A binder for this site had to cover a mixed surface, where hydrocarbon side chains lie among charged groups and exposed backbone, and to repay the cost of stripping water from any polar atom it buried. The target was the helicase ATP-binding domain of genome polyprotein 1 from Barley mild mosaic virus.

Target sequence: SMAQEAKQWSQVVGHTGSGKSTRLPTAYANCLKGLAGRKKNVLVCEPTRAATVNVTSGISQNFGRLVYGRHEGWSNLGDKTIQVMTYGSALAAWKVDNKFLSQFDAVFLDESHLITTHALVFESICQEVTNVRKFYVSATPRDGKKCPEAVRRYEIKTV

The starting design was a helical minibinder of 79 residues: MTKEEIKEQIEEMISLLREALEIVGGKDSFLYHLAEIYLVAMLALKEKFDNGEEIDEEWLEEQSQAGYDLYKEVKEKYQ

All structures were models, and each gain, loss or tie in binding was decided by computation, without measurement. The binder's second helix supplied most of the interface, with support from the third. Every step altered the incumbent, the best design up to that point, and was compared with it.

The first step changed F to N at position 30, L to I at position 34 and E to Q at position 36, all in the second helix. F30 had rested against target V12, S18, G19, K20 and R23, L34 against target R23 and L24, and E36 had formed a salt bridge with target R133. Predicted binding was far weaker. The binder moved, with N30 hydrogen-bonding to target R23, I34 touching only that arginine, and Q36 bonding to the backbone of target E155. Lost nonpolar contact and lost charge were both plausible causes.

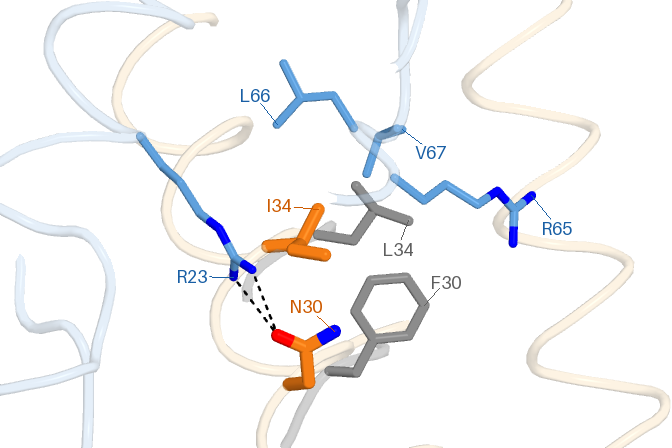
F to N at position 30 and L to I at position 34 near target R23, with the old binder overlaid on the new pose, old side chains gray, new ones orange and target residues blue. These views use one predicted model apiece and draw its polar contacts as dashes; the text goes by what most predictions agree on, which may be fewer bonds.

Next came I to Y at position 37, where the isoleucine had nestled among target L24, Y28 and F135. The variant was a much poorer predicted binder. Y37 met target L24, A27 and Y28 in a displaced pose, and binder F30 lost its backbone hydrogen bond to target V13. The tyrosine hydroxyl may have been hard to accommodate in so nonpolar a patch.

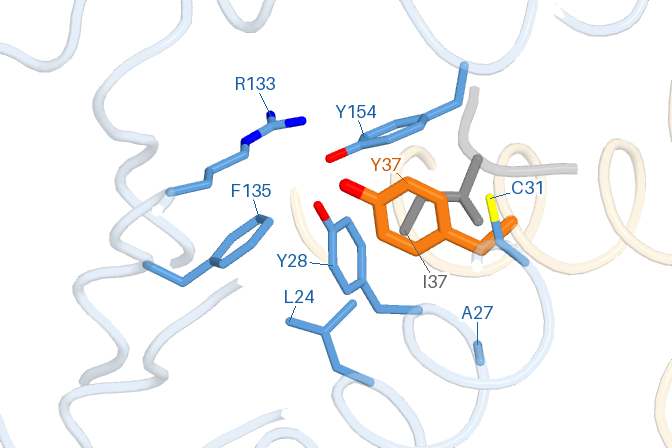
I to Y at position 37, with target L24, A27, Y28 and F135.

The third step combined L to F at position 34, L to I at position 45 and E to S at position 73. L34 had lain against target R23 and L24, L45 had no lasting contact, and E73, on the third helix, had paired with target R23. This design underperformed badly in silico. It could not be placed reliably on the target, so contacts offered no explanation.

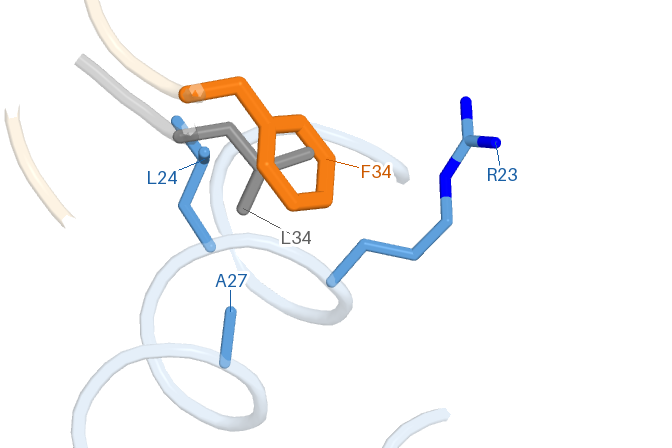
L to F at position 34, with target R23, L24 and A27.

A to Q at position 41 was then tried with L to Y at position 45 and K to M at position 77. A41 had touched target C31, L45 nothing consistently, and K77 had grazed target H15. Predicted binding was much weaker. Q41 added a hydrogen bond to the backbone of target C31, Y45 reached target G34, and M77 found no partner. These new contacts did not account for the loss.

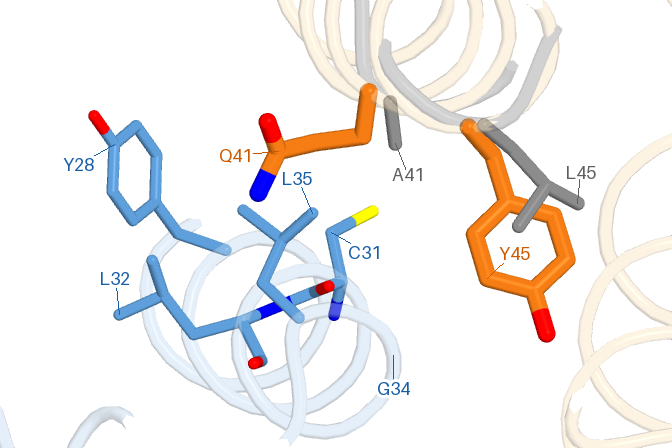
A to Q at position 41 and L to Y at position 45 near target C31 and G34, with the old binder overlaid on the new pose.

A single edit, E to N at position 73, tested the glutamate that paired with target R23. The result was a poorer predicted binder. The shorter, neutral N73 made no stable contact, and a new salt bridge between binder E62 and target K33 apparently did not compensate.

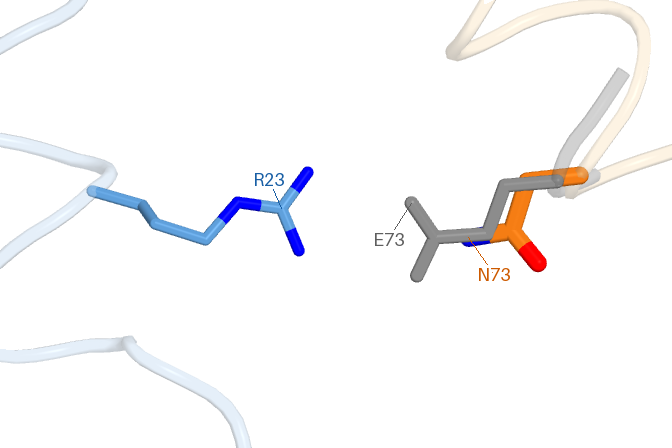
E to N at position 73, with target R23.

The sixth step changed S to L at position 29. The serine had touched target V13 and hydrogen-bonded to the strand backbone at target Q11 and V13. In silico, the variant underperformed by a wide margin. The binder settled differently, with L29 against target C147. Leucine has no hydroxyl, which probably left it ill suited to the exposed edge of a strand.

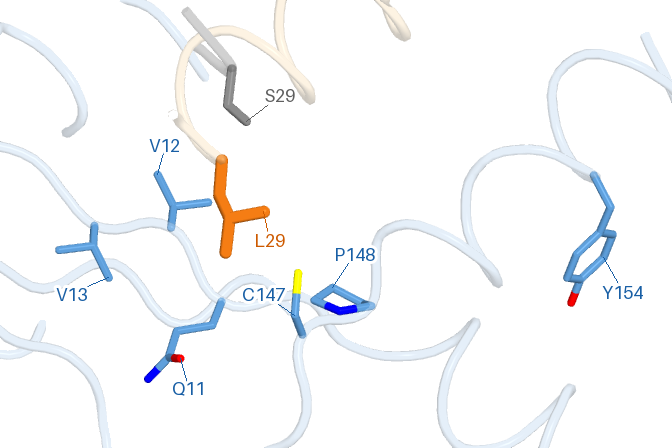
S to L at position 29, with target Q11, V12, V13 and C147.

L to F at position 34 was then made alone, replacing the leucine that lay against target R23 and L24. Predicted binding was far weaker. F34 kept both partners and added target A27, but binder F30 lost target S18 and its backbone bond to target V13. The larger ring may have wedged the helix out of its preferred seat.

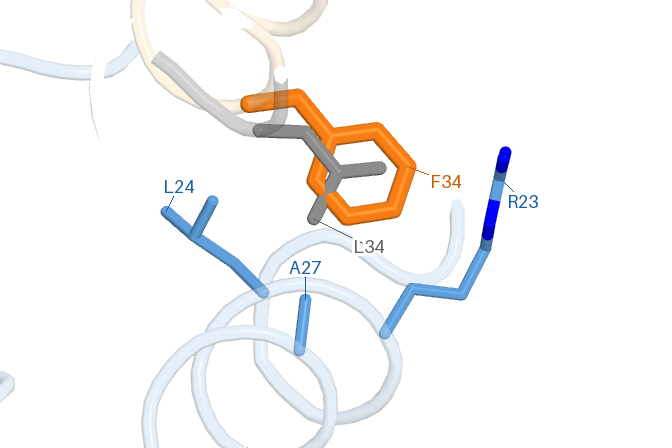
L to F at position 34, with target R23, L24 and A27.

The eighth step made S to V at position 29, F to L at position 30 and E to Q at position 36. The old residues had, respectively, bonded to the target strand, covered target V12 and the region from S18 to R23, and paired with target R133. The design underperformed in silico. In an altered pose, V29 touched target G14, L30 target K20 and L24, and Q36 target I156. The serine's hydrogen bonds and the salt bridge were gone, though no edit could be blamed individually.

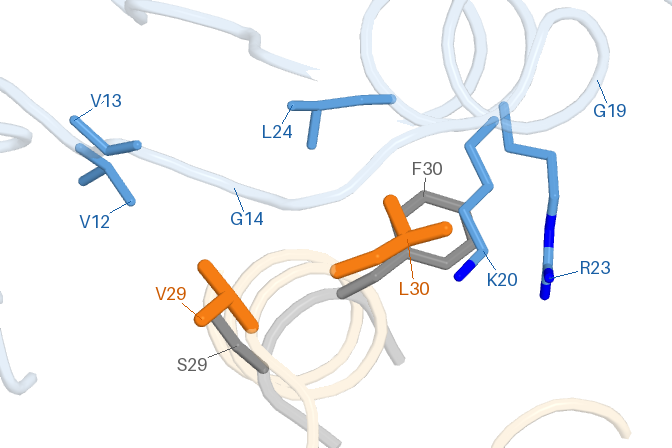
S to V at position 29 and F to L at position 30, with target V13, G14, K20 and L24.

S to M at position 29 again replaced the serine bonded to target Q11 and V13. This was a far poorer predicted binder. M29 still touched target V13, but the serine's hydrogen bonds vanished, as did the backbone bond from binder F30. Even a flexible hydrophobic chain seemed no substitute for a small hydroxyl group.

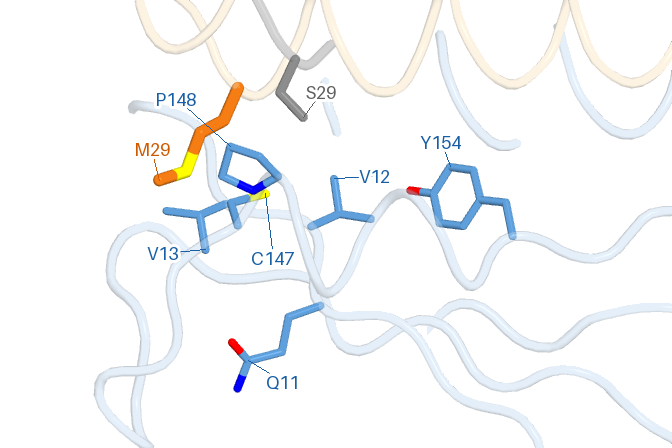
S to M at position 29, with target Q11, V12 and V13.

The tenth step changed V to T at position 40, a second-helix residue without a persistent target contact. Predicted binding was stronger, and the variant became the incumbent, the first to displace the starting design. T40 had no regular partner either, so the contacts left the gain unexplained.

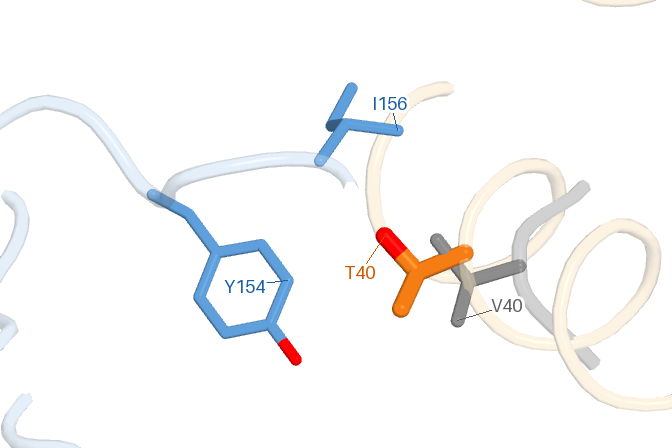
V to T at position 40, with target Y154 and I156.

F to L at position 30 followed, removing the ring that had spanned target V12, S18, G19, K20 and R23. It outperformed the incumbent in silico and was carried forward. L30 lay against target S18, K20 and L24, while binder E62 paired with target K33 and binder S29 gave up its bond to target Q11. A smaller hydrophobe may have fitted this loop more comfortably, a benefit that the companion edits could have masked in the eighth step.

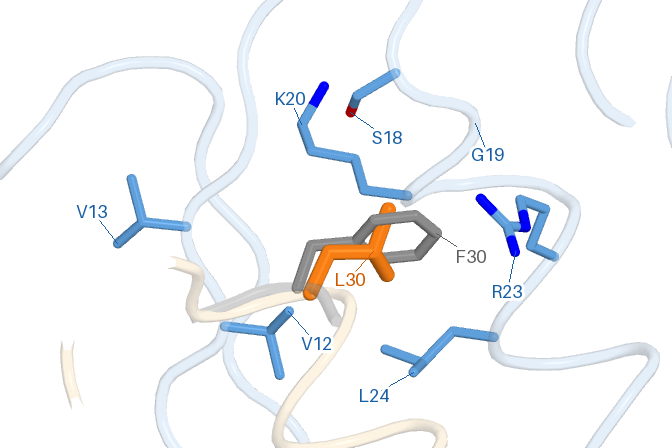
F to L at position 30, with target S18, K20, R23 and L24.

The twelfth step joined S to L at position 29, K to L at position 48 and W to I at position 59. S29 had bonded to target V13, and K48 had brushed target G34 and A36. W59, on the third helix, had covered target C31, K33 and G34 and bonded to the backbone of target N30. Predicted binding was much weaker. L29 and I59 kept only some nonpolar contact, and L48 merely skimmed target G34. The serine's removal was a likely contributor, given its earlier cost.

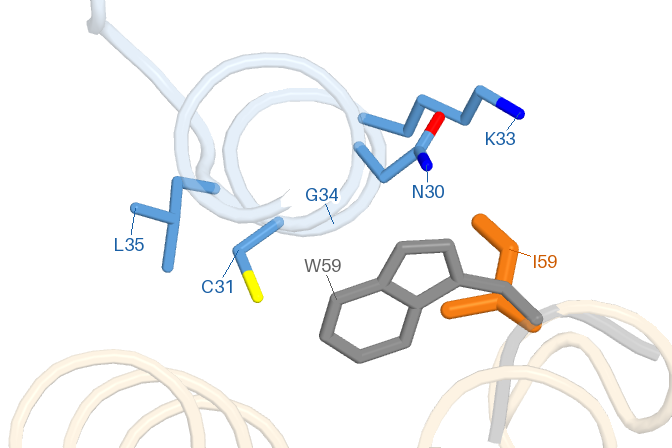
W to I at position 59, with target N30, C31, K33 and G34.

L to F at position 34 was revisited in the updated incumbent, where the leucine still met target R23 and L24. Once more it gave a poorer predicted binder, though by less. F34 again reached target A27, and several contacts appeared elsewhere, while binder E62 lost target K33. The ring still seemed too bulky for this position.

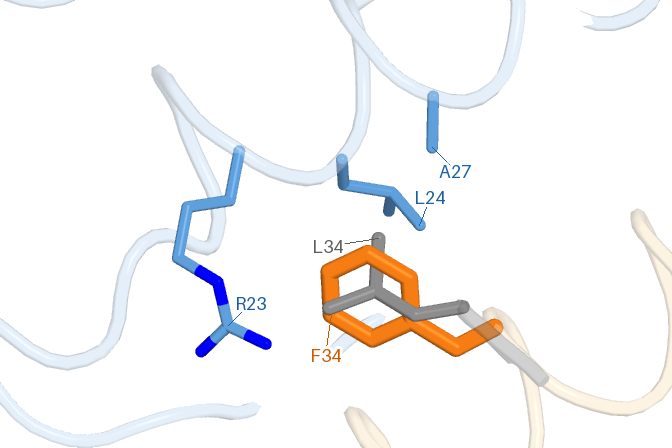
L to F at position 34, with target R23, L24 and A27.

The fourteenth step changed W to F at position 59, where the indole had lain over target C31, K33 and G34 and bonded to target N30. Predicted binding was essentially unchanged, and the incumbent stayed. F59 touched target C31 and G34 without the hydrogen bond, suggesting that an aromatic surface sufficed.

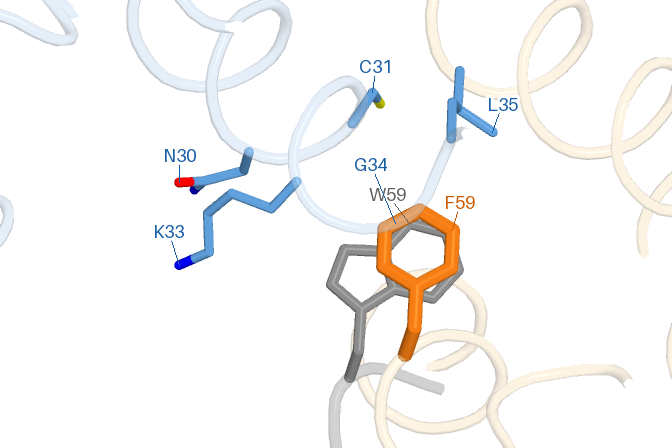
W to F at position 59, with target N30, C31, K33 and G34.

H to T at position 33 replaced a second-helix histidine that leaned on target V12. The two designs performed about equally in silico, so the edit was not kept. T33 touched target V12, L24 and F135, while binder S29 lost its nonpolar contact with target V13. The position appeared to tolerate either side chain.

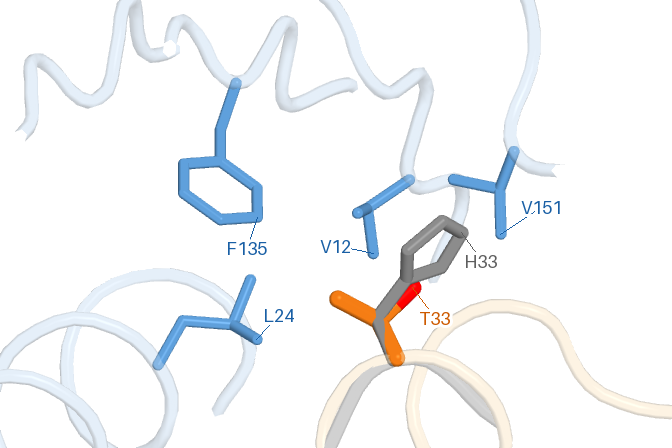
H to T at position 33 near target V12, L24 and F135, with the old binder overlaid on the new pose.

The sixteenth step made G to E at position 25, A to L at position 41 and W to F at position 59. G25, in a loop, had no settled partner, A41 had touched target C31, and W59 had covered the end of that same target helix. The combination was a better predicted binder and became the incumbent. E25 formed a salt bridge with target R152, L41 spanned target C31 and G34, and F59 met target K33 and G34. Since the phenylalanine alone had been neutral, the new charge pair or the larger leucine probably helped, but their shares could not be separated.

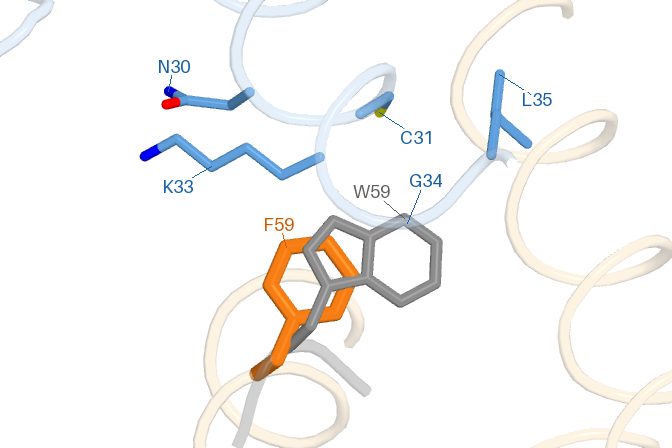
W to F at position 59, with target N30, C31, K33 and G34.

E to F at position 25 was then combined with L to A at position 70 and E to D at position 73. E25 had paired with target R152, L70 had grazed target R23, and E73 had paired with that arginine. Predicted binding was far weaker. F25 turned to target I156, A70 remained marginal, and D73 preserved its salt bridge. Losing the charge pair with target R152 was a plausible cause, although it was not tested alone.

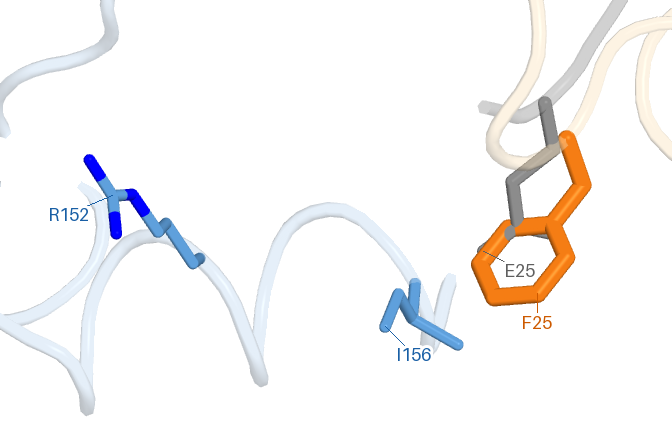
E to F at position 25, with target R152 and I156.

I to F at position 37 replaced an isoleucine that by then sat against target A27, Y28 and C31. Predicted binding held about level, and the incumbent remained. F37 touched target L24, A27, Y28 and F135, while binder H33 lost target L24 and F135, so the ring seemed to redistribute contact. Its tolerance supported the idea that tyrosine's hydroxyl had been the trouble, although the surrounding binder had changed since.

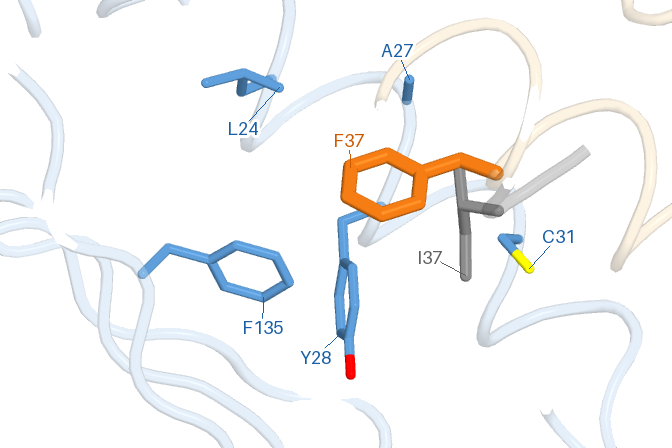
I to F at position 37, with target L24, A27, Y28 and F135.

The best design came from the sixteenth step and carried E25, L30, T40, L41 and F59. It was a far better predicted binder than the starting design, with a confidently modelled interface.

Final sequence: MTKEEIKEQIEEMISLLREALEIVEGKDSLLYHLAEIYLTLMLALKEKFDNGEEIDEEFLEEQSQAGYDLYKEVKEKYQ

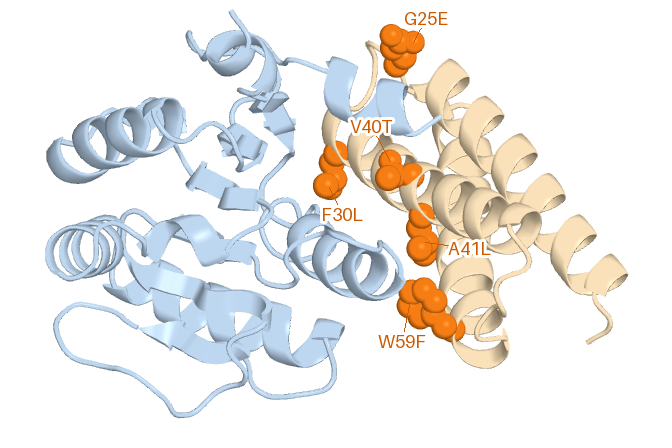
The final complex, with the target pale blue, the binder pale orange and side chains that differ from the start as orange spheres.

The predictions favored a second helix with closely fitted hydrophobes: leucine at position 30 against target V12, S18 and K20, leucine at 34 against target R23 and L24, and isoleucine or phenylalanine at 37 against target A27 and Y28. Serine at 29 was preferred for its bond to the target's strand backbone. Threonine improved on valine at 40 for unclear reasons, histidine or threonine served at 33, and either tryptophan or phenylalanine at 59. Leucine at 41 belonged to a favorable combination.

Around that core, the models favored acidic side chains facing target arginines. The evidence was direct for binder E73 with target R23, and came only from combined edits for binder E25 with target R152 and binder E36 with target R133. The predictions argued against hydrophobic replacements at 29, phenylalanine at 34, tyrosine at 37 and a neutral residue at 73.